# Designing a minibinder for a DUF3024 protein

An arginine projects from a helix of the target, offering a long flank to pack against and a positive tip to pair with an acid. It belongs to a DUF3024 domain-containing protein from Pseudomonadota, paired here with an 83-residue minibinder. All structures, and the direction of every shift in binding, come from computation and have not been checked by measurement.

Target sequence: MAAAALKSSLILPAHPNELDRKRIERALKSRKRYRYVEPAVVPVEEGYQVRSPCCSRNIDKDGGVIDVALLRHDPAKTMWKLFWRDHAKGIWELHSVHQRLTAAVDELNADPARIFWQ

Starting binder: MSEKEIIEKIKEELREKLREAYKELGYKDDEIEDYVEVVLKLFDENEELVKQLVKSGNAKVKVRDEDDSLEVEIEPEKKKENQ

Here is the predicted structure of the unmutated complex.
């Protein structure tokens, strides 16, 4: 009897989706460092990858887009994993776990250990 | 009225309702248009929803800023009795 109203609704989004991709892009404007470049938020399986141009006065002409962060949603547990890129090992390392997307992005923006926005 | 004209009328209604919903959530005017355009693009790609709204003639819109996602609901509403 307690069925939800039958409806054709536009979204109850699984991740990734374009609305949350844009929400993350918007939120990254509040980051503390590297505000002179525009990072990209790229959809990946069950989440989003943040990439940034390697922009300095000595920019590599072959294009130095580097991996900054990976946000992965665990749909079974409704939690977010925030990974940083260990460039020396070429792997993603878990940094922190959050119950909310907004909390994960806040941690990425603050970056107190300077491991995302080096 | 052709199906195309009905769809455009529905999209104009959706645009206004989406603007109001995002404004109620505290989004700034210059950002609202970006979000509205994303939703309308997703609406265009949802052929089943488009067909149902053409049949109903009206739409109900809700936008919720949930912990894990920005949720948008668009659903058919019963046709008003118009001439």
């Amino acid at each position: 009897m307690a069925a939800a109203a039958l409806k054709s609704s536009l979204i109850l989004p699984a991740h990734p989706n374009e609305l949350d991709r844009k929400r993350i892009e918007r939120a990254l404007k509040s980051r503390k460092r590297y505000r002179y470049v525009e990072p990209a938020v790229v959809p990946v399986e069950e989440g989003y990858q943040v990439r940034s141009p390697c922009c300095s006065r000595n920019i590599d002409k072959d294009g130095g887009v580097i991996d900054v962060a990976l946000l992965r949603h665990d749909p079974a547990k409704t939690m977010w994993k925030l990974f940083w890129r260990d460039h020396a090992k070429g792997i993603w390392e878990l940094h922190s776990v959050h119950q909310r997307l907004t909390a994960a992005v806040d941690e990425l923006n603050a970056d107190p250990a300077r491991i995302f926005w080096q | 009225m052709s199906e195309k004209e009905i769809i455009e009328k529905i999209k104009e209604e959706l645009r206004e309702k989406l603007r109001e919903a995002y404004k109620e959530l505290g989004y700034k005017d210059d950002e609202i248009e970006d979000y509205v355009e994303v939703v309308l693009k997703l609406f265009d790609e949802n052929e089943e929803l488009v067909k149902q709204l053409v049949k109903s003639g009206n739409a109900k819109v809700k936008v919720r800023d949930e912990d894990d996602s920005l949720e948008v609901e668009i659903e058919p509403e019963k046709k008003k009795e118009n001439q």

That arginine is Arg26. The binder's second helix lies across target Leu19, Lys22 and Arg26, while its second strand pairs with the target's backbone at Ile11. Every change is made in the binder, and each mutant is compared with the working design, the best so far.

## The charged edge and the helix face

Problem: Glu31 to Asp shortens a salt-bridge partner of target Arg26. Asp68 to His replaces a residue hydrogen-bonded to target His15 and Trp80. How does the mutant fare?

Solution: It scores below the starting design and is dropped. No reliable bound arrangement emerges, so contacts cannot explain why.

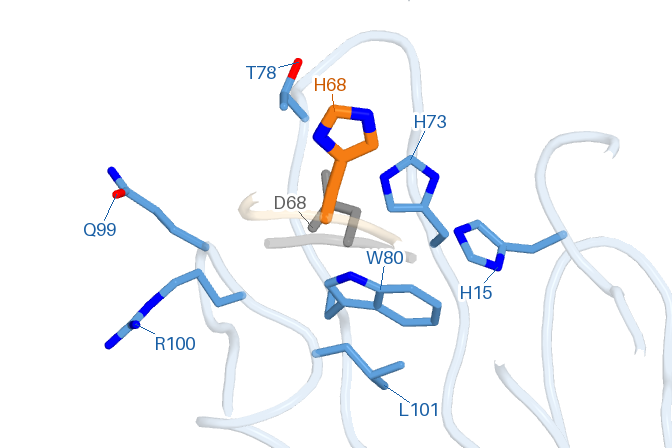
Asp68 to His, with the old side chain gray, the new one orange, and target residues including His15 and Trp80 blue. The close-ups each come from a single predicted structure, whose polar contacts are dashed; the text follows the consensus of the predictions, so the two can differ.

Problem: Leu42 to Tyr enlarges a helix residue resting on target Leu10, Ile11 and Leu19. What follows?

Solution: Predicted binding is much stronger, and this becomes the working design. The binder shifts, with Tyr42 lying against target Leu12 and Pro13 and hydrogen-bonding to the Glu18 backbone. Tyrosine probably suits this spot because its ring covers nonpolar surface while its hydroxyl makes a bond that leucine's side chain cannot.

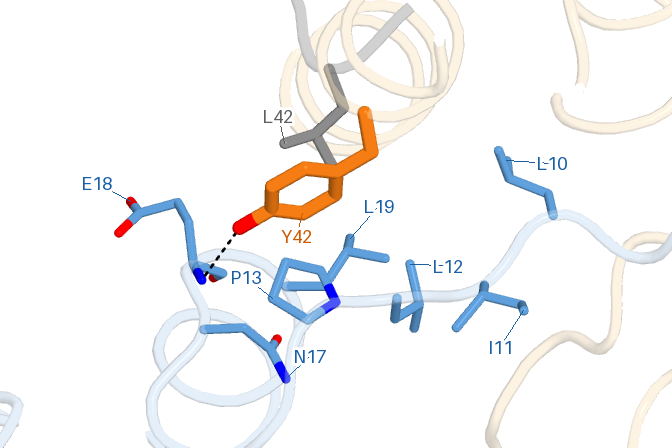
Leu42 to Tyr beside target Leu12, Pro13 and Glu18.

## The loop and the pairing strand

Problem: Asp68 to Gln alters a loop residue whose backbone now bonds to target Arg23. Pro76 to Ala alters a strand residue without a steady partner. What is predicted?

Solution: The mutant comes out behind. Gln68 hydrogen-bonds to target His15, His73, Thr78 and Gln99, and Ala76 grazes target Leu6 and Ser8. However, the binder moves and exchanges its contacts around target Arg26, which may cost more than the new bonds return.

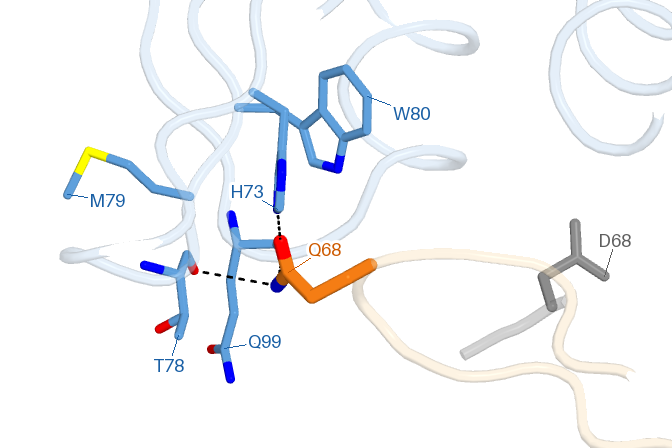
Asp68 to Gln near target His73, Thr78 and Gln99, with the old binder overlaid on the new pose.

Problem: Asp67 to Asn, Ser69 to Asn and Ile74 to Val come together. Asp67 pairs with target Arg100 and bonds to Thr102, Ser69 brushes target Arg23, and Ile74 shares a backbone hydrogen bond with target Ser8. Which way does the prediction move?

Solution: The changes are predicted to improve binding and are all kept. Asn67 retains only packing against target Arg100, while Asn69 bonds to target Arg23. Val74 pairs with the backbone of target Ser9 and touches Ile11. In the shifted pose, binder Asp30 and Asp34 form salt bridges to target Arg26. The strand may be better seated, though no single change can be credited.

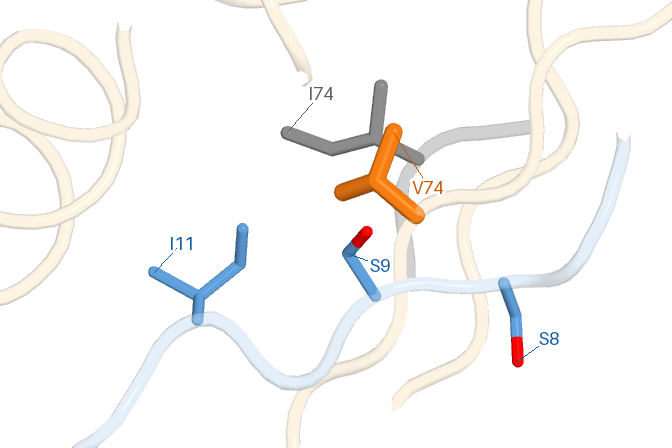
Ile74 to Val beside target Ser8, Ser9 and Ile11.

Problem: Tyr22 to Ile, Asp68 to Thr and Val74 to Asn are combined. Tyr22, in the first helix, skims target Leu19; Asp68 engages target Arg23, Arg100 and Thr102; Val74 meets target Ser9 and Ile11. What happens?

Solution: The mutant scores far below the working design, with no dependable pose. Losing Asp68's salt bridges or Val74's nonpolar packing could be responsible.

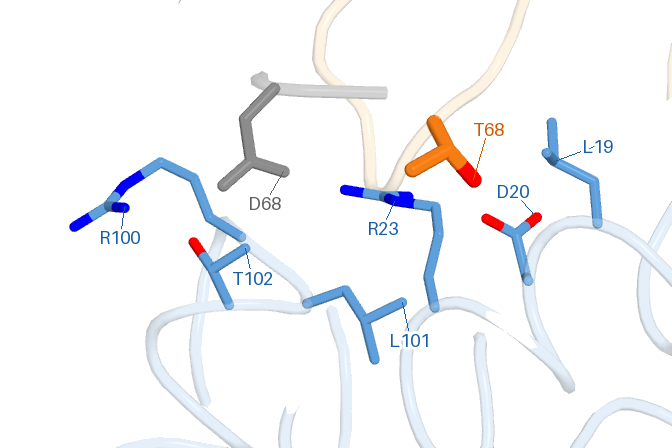
Asp68 to Thr near target Arg23, Arg100 and Thr102, with the mutant overlaid on the earlier pose.

Problem: Glu31 to Asp, Asn67 to Asp and Pro76 to Asp replace residues touching target Arg26, Arg100 and Leu6, respectively. What do the aspartates do?

Solution: They are expected to reduce affinity greatly. Asp31 and Asp67 form salt bridges to their target arginines, but Asp76 has no lasting contact, and the displaced binder loses the bridge from its Asp30 to target Arg26. The new charge pairs apparently fail to offset the losses.

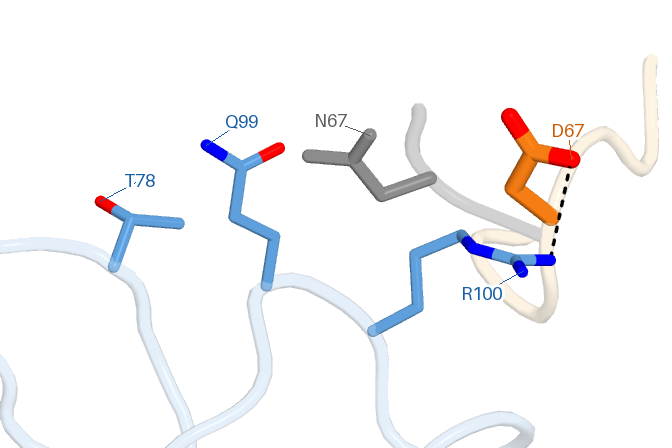
Asn67 to Asp near target Thr78, Gln99 and Arg100.

Problem: Glu75 to Lys reverses the charge of a strand residue lying against target Ser8. What is the effect?

Solution: Predicted binding is much weaker. Lys75 moves to target Ser9, binder Val74 pairs with target Leu10, and binder Tyr42 leaves target Ile11 and Asn17. The strand seems to slip along its partner, perhaps because target Lys7 favors an acid nearby over another positive charge.

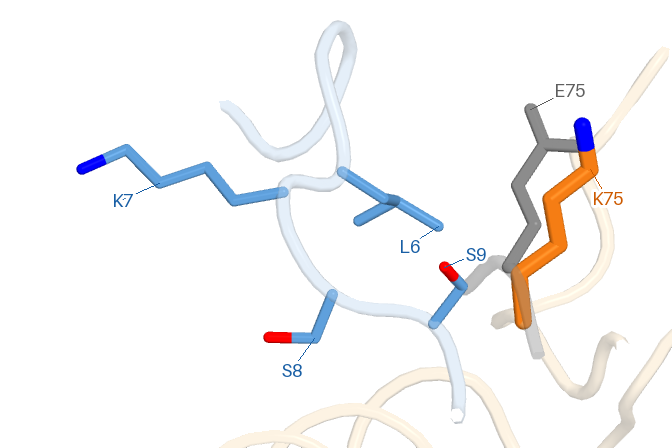
Glu75 to Lys beside target Lys7, Ser8 and Ser9.

## Along the second helix

Problem: Glu20 to Lys alters a first-helix residue with no regular target contact. Val38 to Ile enlarges one nestled against target Glu18, Leu19 and Lys22. How does the pair compare?

Solution: It comes out ahead in the prediction, and both changes enter the working design. Ile38 keeps the same partners, binder Val39 gains packing against target Leu12 and Leu19, and binder Asn46 bonds to the backbone of target Ile11. Isoleucine may fill the space more snugly, although Lys20, still out of contact, could contribute indirectly.

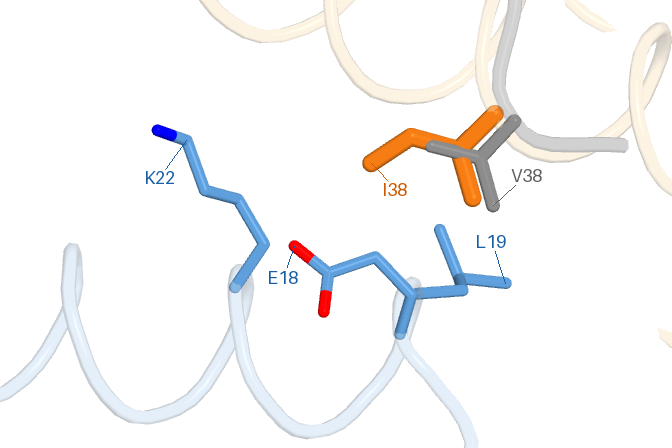
Val38 to Ile against target Glu18, Leu19 and Lys22.

Problem: Leu49 to Lys puts a charge on a helix residue that rests on target Ser9. What results?

Solution: The mutant scores about level, and Leu49 stays. Lys49 only brushes target Leu6 and Ser9, while binder Leu53 and Glu73 pick up target Ser8. This position may be exposed enough to accept either side chain.

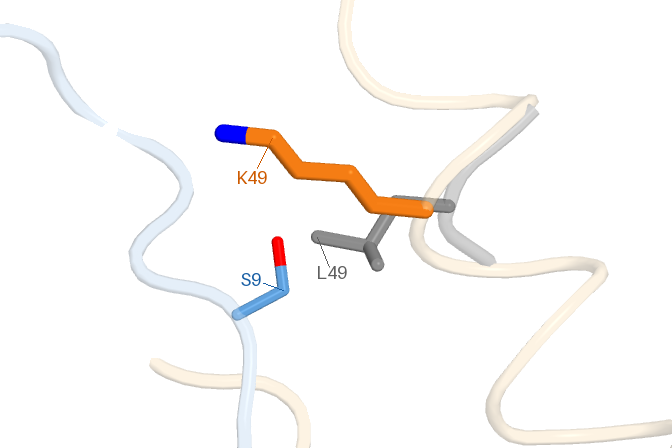
Leu49 to Lys beside target Ser9.

Problem: Ile38 to Met, Val39 to Arg and Asn67 to Gly are made together. Ile38 contacts target Glu18, Leu19 and Lys22; Val39, target Leu12 and Leu19; and Asn67, target Arg100. Where does this mutant land?

Solution: It falls far behind in the prediction. Met38 meets target Asn17 and Leu19, Arg39 reaches target Ala14 and the Leu12 backbone, and Gly67 loses contact. The binder shifts, breaking its salt bridges to target Arg26. A long, charged arginine plausibly disrupts the nonpolar patch, but its effect is not isolated.

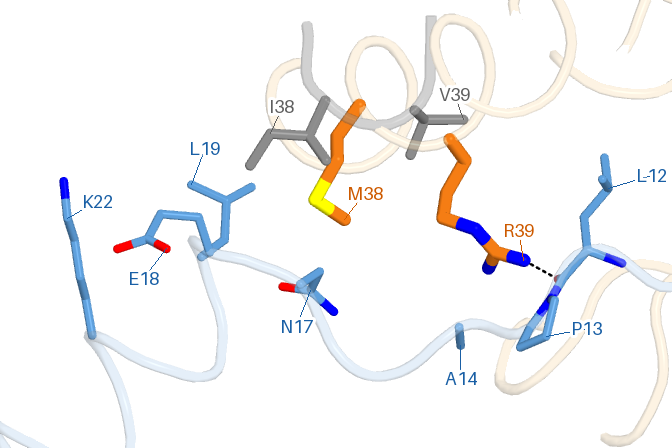
Val39 to Arg and Ile38 to Met near target Leu12, Ala14 and Leu19.

Problem: Leu49 to Lys, at the contact with target Ser9, now accompanies Glu77 to Lys and Lys80 to Gly, in tail residues lacking stable partners. What is expected?

Solution: Predicted binding is essentially unchanged, and the working design stands. Lys49 lies against target Ser9 and both tail positions remain free, which probably explains the tolerance.

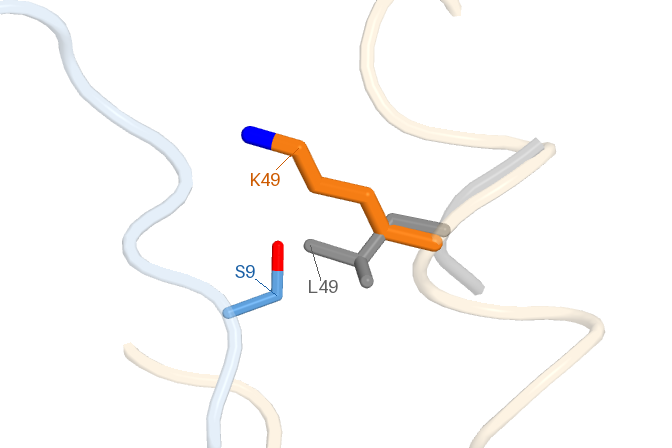
Leu49 to Lys in the combined mutant, with target Ser9.

## Across helix and strand

Problem: Asp34 to Tyr, Gln52 to Met and Pro76 to Asp are combined. Asp34 forms a salt bridge with target Arg26, helix residue Gln52 has no steady partner, and Pro76 touches target Leu6 and Lys7. How does it score?

Solution: It scores far below the working design. Its placement is too uncertain to read contacts from, though removing a salt bridge and proline's packing could both matter.

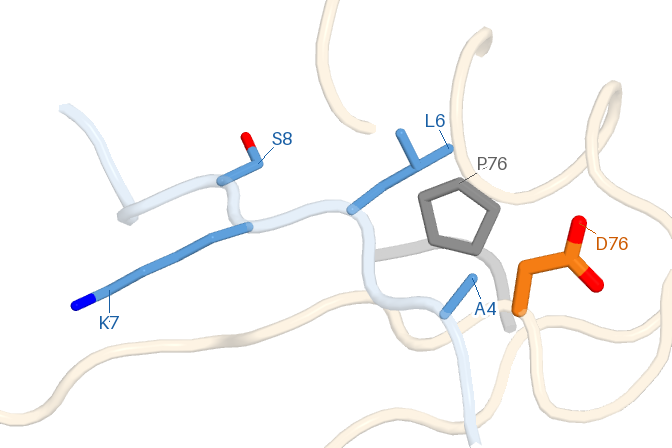
Pro76 to Asp near target Leu6 and Lys7.

Problem: Tyr22 to Trp, Glu31 to Val and Val74 to Glu come together. Tyr22 grazes target Leu19, Glu31 leans on target Arg26, and Val74 holds target Ser9 and Ile11. What follows?

Solution: The set is predicted to impair binding severely. Trp22 packs against target Leu19 and Val31 still meets target Arg26, but Glu74 disengages as the pose shifts. Together with the Asn74 mutant, this suggests that position 74 needs a nonpolar side chain.

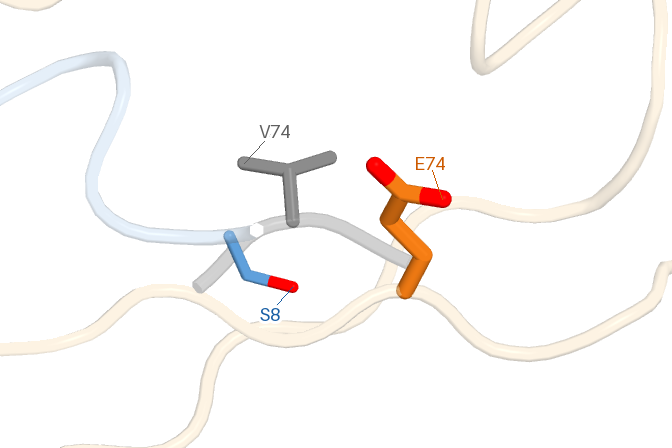
Val74 to Glu near target Ser8, with the old binder overlaid on the new pose.

Problem: Tyr42 to Leu, Asn67 to Asp and Asn69 to Ser restore starting residues. Tyr42 contacts target Leu12, Pro13, Asn17 and Glu18; Asn67 touches target Arg100; Asn69 now just skims target Asp20 and Arg23. What does reverting do?

Solution: Predicted binding is far weaker. Leu42 scarcely reaches target Leu12 and Leu19, Asp67 regains its bridge to target Arg100, and Ser69 brushes target Arg23. Given the earlier single change at 42, losing tyrosine is the likeliest cause.

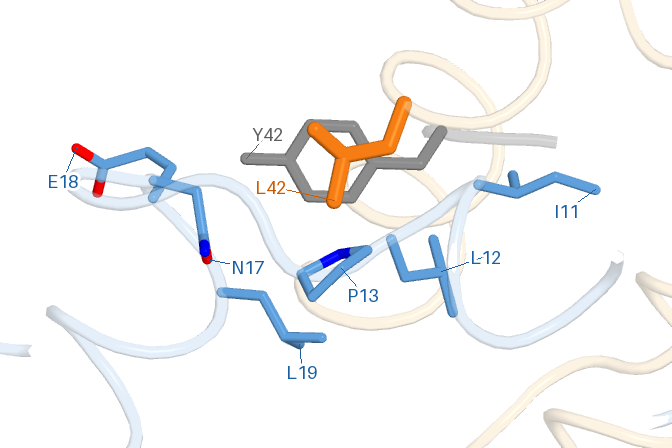
Tyr42 to Leu beside target Leu12, Pro13 and Glu18.

Problem: Asn46 to Tyr replaces a helix residue that packs against target Ile11 and bonds to its backbone. How does a ring fare here?

Solution: It is expected to reduce affinity. Tyr46 still touches target Ile11 but lacks the hydrogen bond, and binder Val39 and Val74 lose packing. A compact amide appears to fit where a bulky ring disturbs its neighbors.

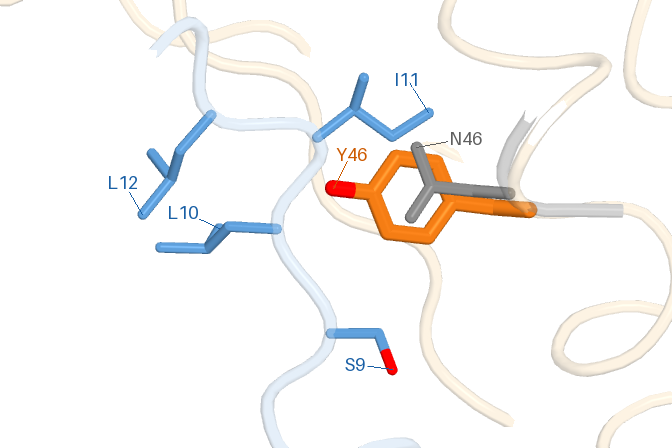
Asn46 to Tyr beside target Leu10, Ile11 and Leu12.

Problem: Val72 to Trp, Glu73 to Trp and Pro76 to Glu remodel the strand. Val72 pairs with the backbone of target Ile11 and packs against Ile11 and Leu12; Glu73 touches target Leu10; Pro76 meets target Leu6 and Lys7. What is the outcome?

Solution: The mutant comes out behind in the prediction. Trp72 contacts target Leu10 and Leu12 without the backbone bond, Trp73 meets target Lys7, and Glu76 hardly reaches target Leu6. The large rings may hinder close strand pairing.

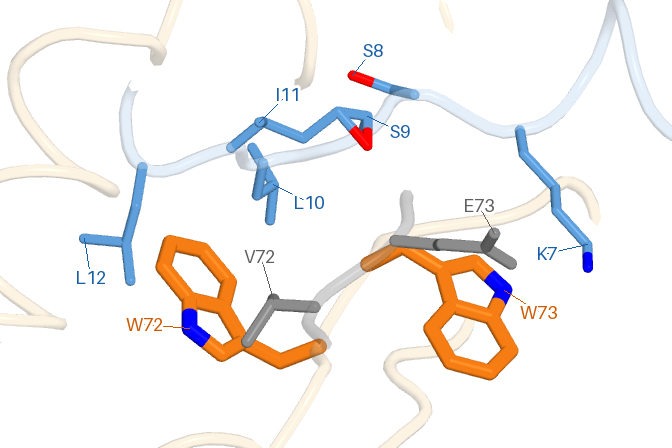
Val72 to Trp and Glu73 to Trp along target Lys7 through Leu12.

Problem: Asp34 to Glu and Tyr35 to Phe accompany Glu75 to Lys. Asp34 pairs with target Arg26, Tyr35 covers target Leu19, Lys22 and Arg23, and Glu75 touches target Ser8. How does this combination compare?

Solution: It scores below the working design. Glu34 bridges target Lys22 and Arg26, and Phe35 adds target Arg26 to the old ring's contacts. Lys75 again moves to target Ser9, however, and binder Tyr42 loses its bond to target Glu18. Lys75, unfavorable alone, is the probable cause.

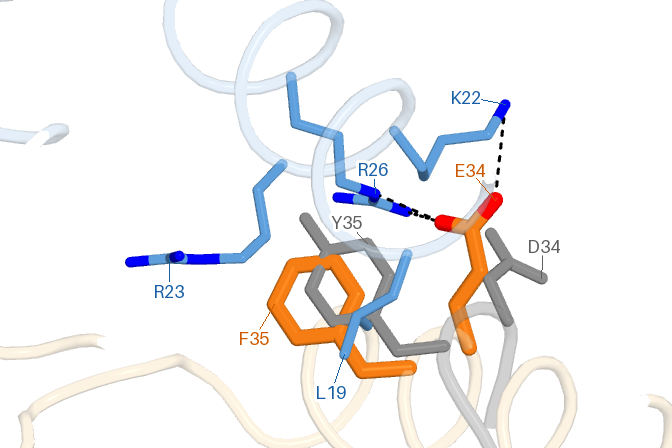
Tyr35 to Phe and Asp34 to Glu near target Leu19, Lys22, Arg23 and Arg26.

## The whole interface

The best design carries Glu20 to Lys, Val38 to Ile, Leu42 to Tyr, Asp67 to Asn, Ser69 to Asn and Ile74 to Val. Its predicted binding is far stronger than the starting design's, and its interface is modelled with confidence.

Final binder: MSEKEIIEKIKEELREKLRKAYKELGYKDDEIEDYVEIVLKYFDENEELVKQLVKSGNAKVKVRDENDNLEVEVEPEKKKENQ

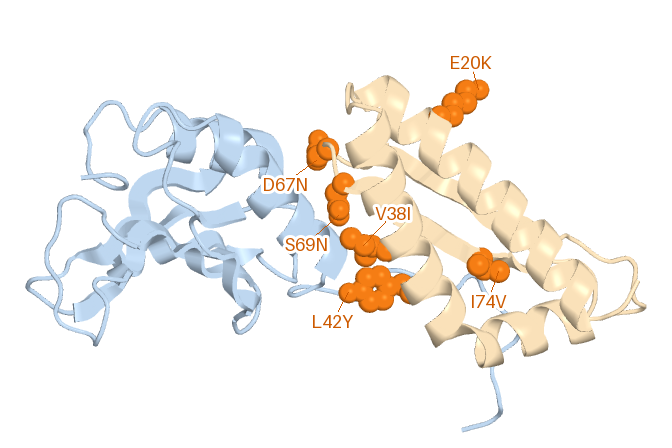
The final complex, with the target pale blue, the binder pale orange, and side chains that differ from the start as orange spheres.

The predictions favor a binder helix with a nonpolar center and well-placed hydrogen bonds. The clearest preferences are tyrosine at 42, covering target Leu12 and Pro13 while bonding to the Glu18 backbone, and asparagine at 46, bonding to the backbone of target Ile11. Binder Tyr35, Ile38 and Val39 surround target Leu19.

On the strand, they favor compact nonpolar residues at 72 and 74, paired with target Ile11 and Ser9, followed by Glu75 and Pro76. At the edges, binder Asp30 and Asp34 meet target Arg26, and binder Asp68 meets target Arg100. Most of these preferences rest on combined changes and are less certain.

Binder positions 49, 77 and 80 appear tolerant. The predictions argue against lysine at 75 and tyrosine at 46 and, more tentatively, against arginine at 39, tryptophans at 72 and 73, polar residues at 74 and acids at 76. They also discourage adding salt bridges at the expense of central packing and strand pairing.